Engineer: The target is a DUF6879 domain-containing protein from Kitasatospora: MPLRAPDFATLLRGARRTAAHLELRDSYNYTCDAPTVPLIRETVDRGVVLRRARIVAEPLADAMLSAYCAAGESVRWLPRSQASGIALPGKDFWLIDNRLVLFHWYTDNGAWAGHHFTGDPGAVKLCSAAFEAVWTRSLPHRSLLARPS

The starting nanobody, numbered sequentially along its chain, is: QVQLVESGGGSVQAGGSLRLSCAASGNIRSVVVFGWFRQGPGKEREGVASIVTIDGSTYYTDSVKGRFTISQDNAKNTIYLQMNSLKPEDTAMYFCAGLYDIPSDYITDSDVNYWGRGTQVTVSS

A model of the two together, with the target as the first chain:
């Protein structure tokens, strides 16, 4: 007889200090993510520091990155060519309070395909190190708001 | 490296109450969910209740909803199961469980990383 596991909204609602999101894809199918922006806004309003970093092949404007920024995230991006020396865990993740990792992945079409929660200290250490390495090398989202040539 | 020690089991008449305790020690900060499972005579072990460590959210199997309450006391590293309106079908060995790794939308006994030894609850009619 299974019990229900906590969902992403429950885990983010529990954040007290920080949440960091590393994104590894060039594009995502956002039709399944409609409630995420209000949840981010609520979390920022509680005083939680939210950071998002996306590793991309090309620095392309993305309306959802603008929406995350408007909701109160600090959003950065890093060219994939500049990430070669960083040990990455191979999946997108949220790291909450430096204590809990939610790994998640997508289909080839960018739709949500699954997730895995863990408090394993090794996973936390790997994700924290990977996120900070990306963050310190990344550029602010505002550099993508300049007009395309 | 998490140890779980249950206490508070015993015998009680139908309609009575018991409170189970689970003392947790070791690397308990890695635990994402604490829970209670039970195994009745000749039955599969089943999930009873769980609590999420990060925000205190609780989940219950349908057969105990409204009668059982899981809670945590972080100062004492103790998880409780308050069992009210007990029925003979609640007779089982009750196990405390700790999970640091949750691979899906549901928790089963195969997902449990740390088990207690169990405490017996017997409900007579």

Analyst: All structures and outcomes here are computed predictions, plausible but unmeasured.

Engineer: The binder's Ile102, in CDR3, rests against target Phe117, and their backbones hydrogen-bond. Is I102Y an improvement over the starting design?

Analyst: No, it's a large predicted step backward, so the start remains the incumbent. The model gives no reliable bound structure; perhaps the ring is too bulky here.

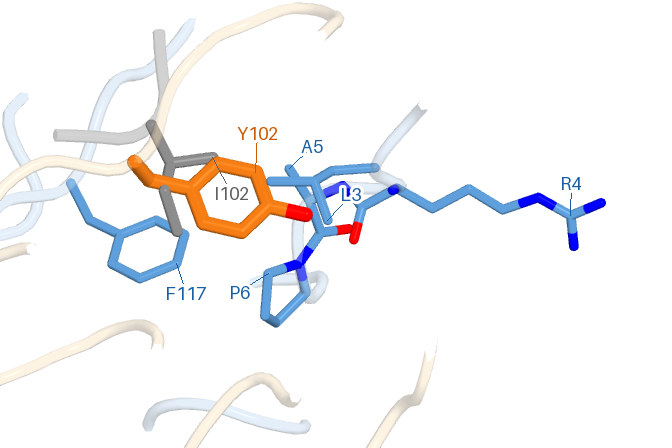
I102Y near target Pro6 and Phe117, with the old side chain gray, the new one orange and target residues blue. Throughout, dashed lines are the polar contacts of just the one model drawn; the discussion ignores those that don't recur across predictions.

Engineer: In CDR1, Val32 touches target Leu100; in CDR2, Asp55 forms a salt bridge with target Arg13. Is V32I/D55E predicted to be the better binder?

Analyst: Yes, predicted better, and it becomes the incumbent. Ile32 meets target Leu100, Phe117 and Thr118, while Glu55 lies along target Thr10, Arg13 and Gly14. Binder Ile102 also gains target Pro6. Longer reach probably helps, though this candidate cannot separate the swaps.

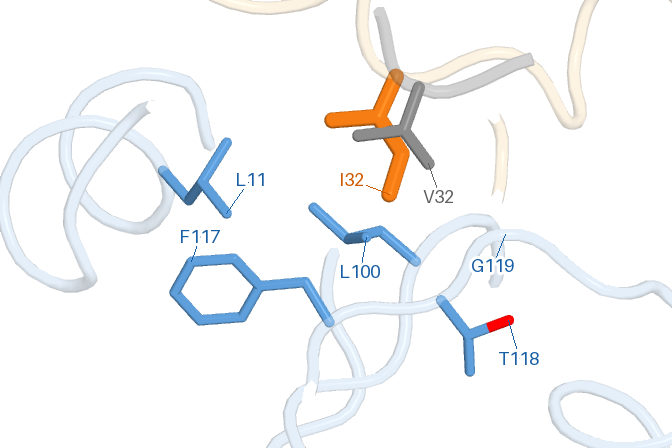
V32I among target Leu11, Leu100, Phe117 and Thr118.

Engineer: CDR1's Arg29 has a backbone hydrogen bond to target Arg99, despite their like charges. Binder Ile32 has the packing just described. Tell me what R29E/I32Q does to affinity.

Analyst: It lowers predicted affinity, so neither swap is kept. Glu29 finds no lasting contact, and Gln32 keeps target Leu100 but trades Phe117 and Thr118 for Gly119. The lost bond, or a polar amide on a greasy patch, may outweigh any relief from repulsion.

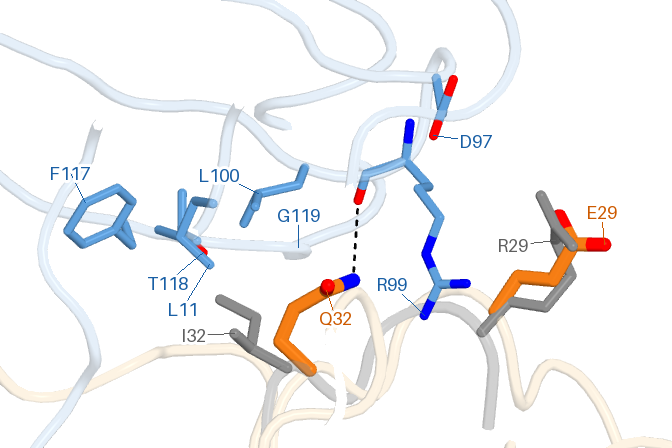
R29E/I32Q near target Arg99, Leu100 and Phe117.

Engineer: CDR2's Ile54 sits against target Leu11, Gly14 and Arg99. Say whether I54H hurts or helps binding.

Analyst: It's predicted to help, and is carried forward. His54 both touches and hydrogen-bonds to target Arg99, although binder Arg29 loses its bond there. A ring that can accept a hydrogen bond plausibly suits arginine better than a hydrocarbon does.

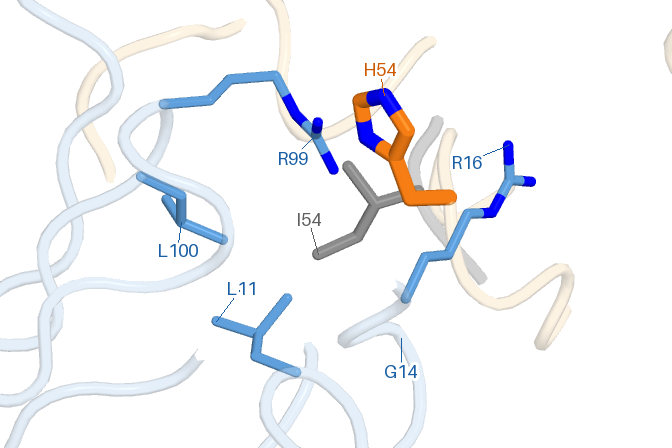
I54H beside target Gly14, Arg16 and Arg99.

Engineer: CDR2's Tyr59 leans on target Arg4 and Pro6. What's Y59F likely to do to binding?

Analyst: Likely diminish it, by the predictions, so tyrosine stays. Phe59 retains only target Arg4. The hydroxyl may help position the ring, but the contacts don't show how.

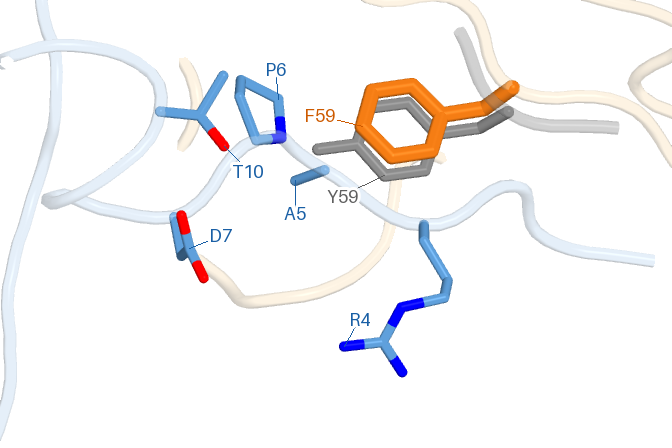
Y59F near target Arg4 and Pro6.

Engineer: Binder Glu55 lies along target Thr10, Arg13 and Gly14, now with a salt bridge to Arg13. Does E55D improve on the incumbent?

Analyst: No, predicted binding falls sharply. Asp55 reaches only target Gly14. Binder His54 gains target Gly14 and Leu100, while binder Arg29 leaves target Arg99. The charge is unchanged, so glutamate's length seems to matter against this helix.

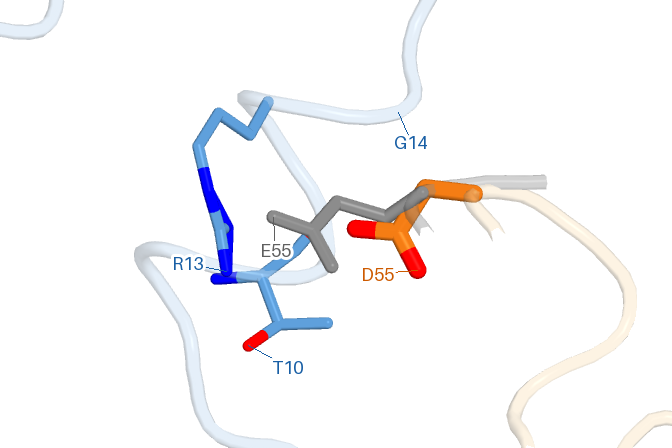
E55D facing target Thr10, Arg13 and Gly14.

Engineer: Binder Ile32 contacts target Leu100, Phe117 and Thr118. Is I32V predicted to bind better?

Analyst: No, predicted far worse. Val32 misses target Phe117. Binder His54 also loses its bond to target Arg99, and binder Glu55 and Ile102 stop packing against target Arg13 and Pro6, respectively. Isoleucine's extra carbon may help seat the whole binder. Both Ile32 and Glu55 now appear to contribute individually.

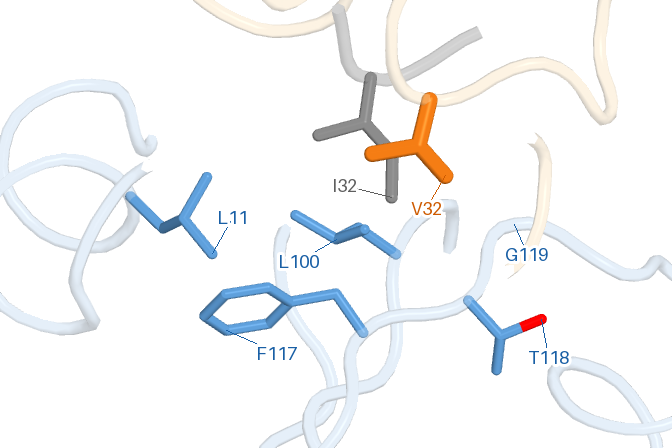
I32V among target Leu100, Phe117 and Thr118.

Engineer: CDR3's Pro103 only grazes target His115 and His116. What does P103N do to affinity?

Analyst: It raises predicted affinity, giving a new incumbent. Asn103 settles against target His116. Binder Arg29 bonds to target Asn98's backbone, and binder Ser30 and Ile32 gain target Gly119 and Leu11, respectively. Binder Ile102 loses target Pro6, and binder Asp105 its bond to target His115. Removing proline's constraint may let the loop fit the target strand better.

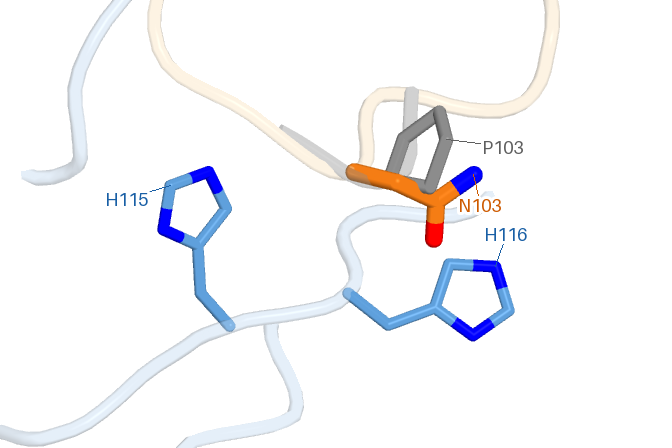
P103N beside target His115 and His116.

Engineer: CDR3's Tyr100 makes backbone hydrogen bonds with target Thr118 and Gly119 and rests on Asp120. Binder Thr108 brushes target Pro2. Does Y100N/T108I hurt or help?

Analyst: It hurts predicted binding badly. Asn100 keeps only the Gly119 bond, and Ile108 has no stable partner. Binder Arg29 loses its hold on target Asp97 through Arg99, although binder His54 and Asp62 pick up target Asp97 and Met1. Lost packing on target Asp120 could matter, but either swap may be responsible.

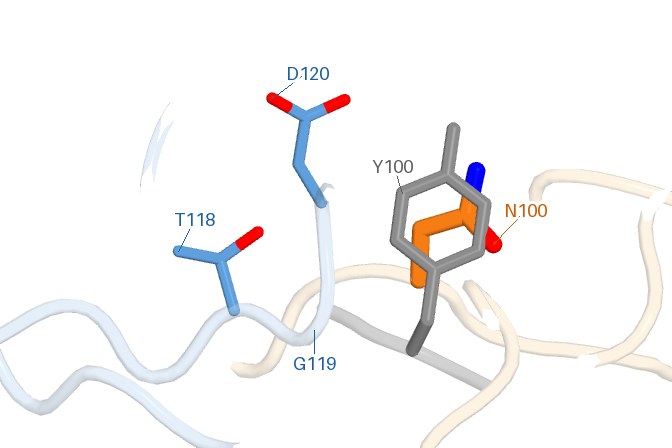
Y100N near target Thr118, Gly119 and Asp120.

Engineer: With binder Tyr100 still against target Thr118 through Asp120, what's Y100R likely to do to binding?

Analyst: Little change is expected, so the incumbent stands. Arg100 keeps the backbone bond to target Gly119 and lies against Gly119 and Asp120. The Thr118 bond goes, as does binder Arg29's bond to target Asn98. A long, positive side chain beside aspartate can apparently replace the ring.

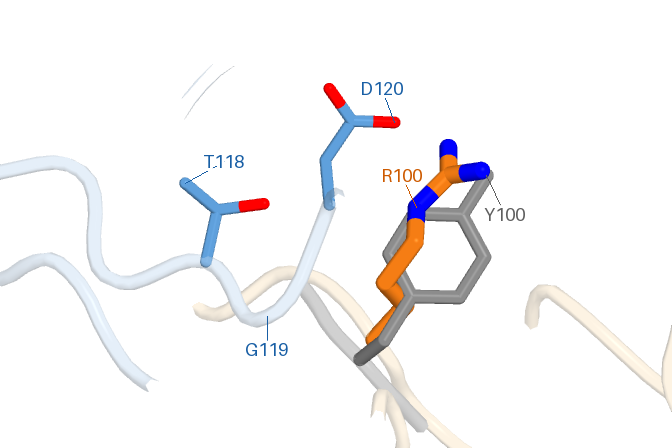
Y100R near target Thr118, Gly119 and Asp120.

Engineer: CDR3's Tyr106 lies against target Pro2 and Arg4. Is Y106Q an improvement?

Analyst: No, it's predicted to be on par, and isn't kept. Gln106 holds only target Pro2, and binder His54 loses its bond to target Arg99. The ring's contact with target Arg4 looks dispensable.

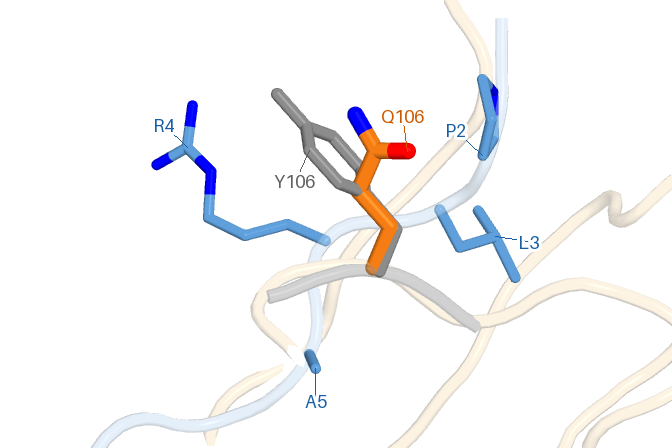
Y106Q alongside target Pro2 and Arg4.

Engineer: CDR2's Ser57 makes only glancing contact with target Thr10. Is S57W predicted to be the better binder?

Analyst: No, predicted much worse. Trp57 covers target Thr10, Leu11 and Gly14, but binder Arg29 comes away from target Asp97 through Arg99. Fitting so large a ring against the helix may push the binder out of position.

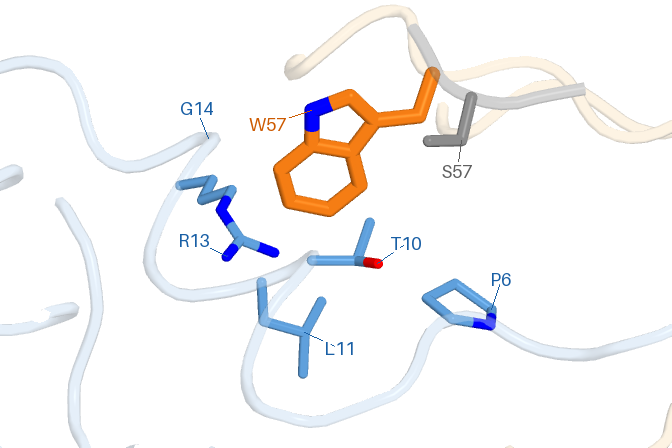
S57W near target Thr10, Leu11 and Gly14.

Engineer: CDR3's Ser104 has a backbone hydrogen bond to target His115, and binder Tyr106 still meets target Pro2 and Arg4. Tell me what S104Y/Y106G does to affinity.

Analyst: It lowers predicted affinity steeply. Tyr104 reaches target Trp112, Gly114 and His115 but lacks that bond, and Gly106 merely skims the target's N-terminal segment. Binder Thr108 gains target Pro2, while binder Arg29, Ser30 and Ile32 all shed contacts. Added bulk or glycine's flexibility might shift the binder; this candidate can't tell us which.

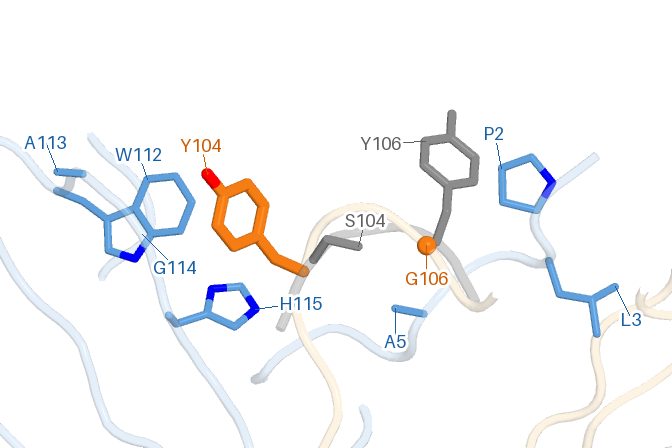
S104Y/Y106G near target Pro2, Trp112 and His115.

Engineer: CDR1's Ser30 rests on target Gly119, and binder Glu55 on target Thr10, Arg13 and Gly14. Does S30G/E55S hurt or help?

Analyst: It's predicted to hurt greatly. Gly30 scarcely meets target Gly119, and Ser55 only brushes target Thr10 and Gly14. Binder His54 and Tyr59 find new contacts, but binder Arg29 again loses target Asp97 through Arg99. Shortening position 55 is a plausible cause, as with E55D, though the glycine may contribute.

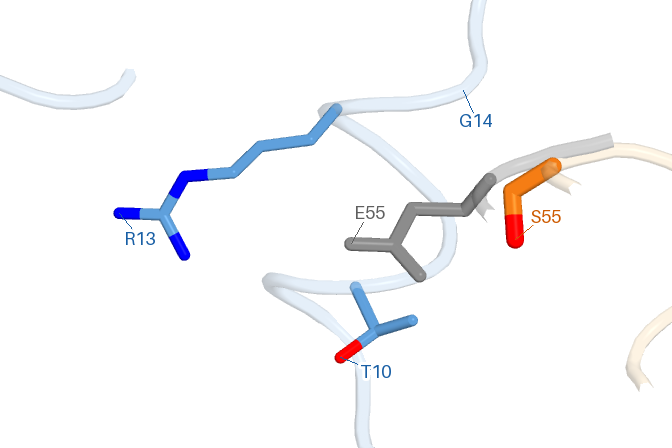
E55S facing target Thr10, Arg13 and Gly14.

Engineer: Back at binder Tyr106, against target Pro2 and Arg4, what's Y106E likely to do to binding?

Analyst: Likely nothing; predicted binding is comparable, and the incumbent stays. Glu106 touches only target Pro2, forming no salt bridge with target Arg4. As with glutamine, reaching the proline seems sufficient.

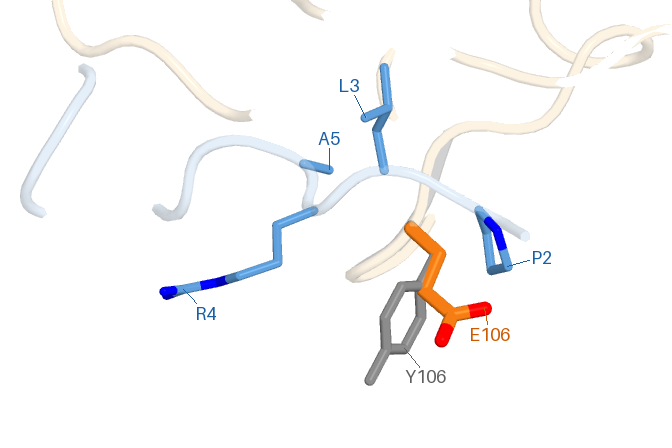
Y106E alongside target Pro2 and Arg4.

Engineer: Which design is best overall?

Analyst: V32I/I54H/D55E/P103N, predicted to bind far better than the start, with a confidently modelled interface: QVQLVESGGGSVQAGGSLRLSCAASGNIRSVIVFGWFRQGPGKEREGVASIVTHEGSTYYTDSVKGRFTISQDNAKNTIYLQMNSLKPEDTAMYFCAGLYDINSDYITDSDVNYWGRGTQVTVSS

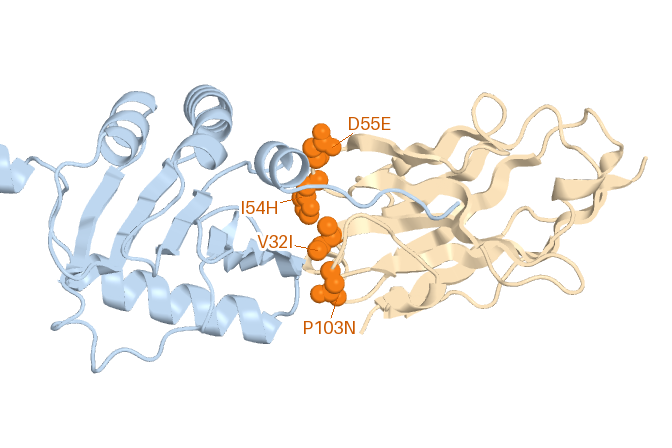
The final complex, with the target pale blue, the binder pale orange and the side chains that differ from the start as orange spheres.

Engineer: What does this target want from a binder?

Analyst: The predictions favor a CDR3 that pairs through its backbone: binder Tyr100 and Ile102 with target Gly119 and Phe117, and binder Asp105 and Ile107 with target Ala5 and Leu3. Among binder side chains, they favor hydrophobic isoleucine at 32 for target Leu100 and Phe117, hydrogen-bonding histidine at 54 for target Arg99, long glutamate at 55 for the helix, and asparagine over proline at 103. Binder Tyr59 is worth keeping, and probably Arg29 too. Position 100 tolerates arginine, and 106 glutamine or glutamate. They disfavor shortening 32 or 55, and adding bulky rings at 57 or 102.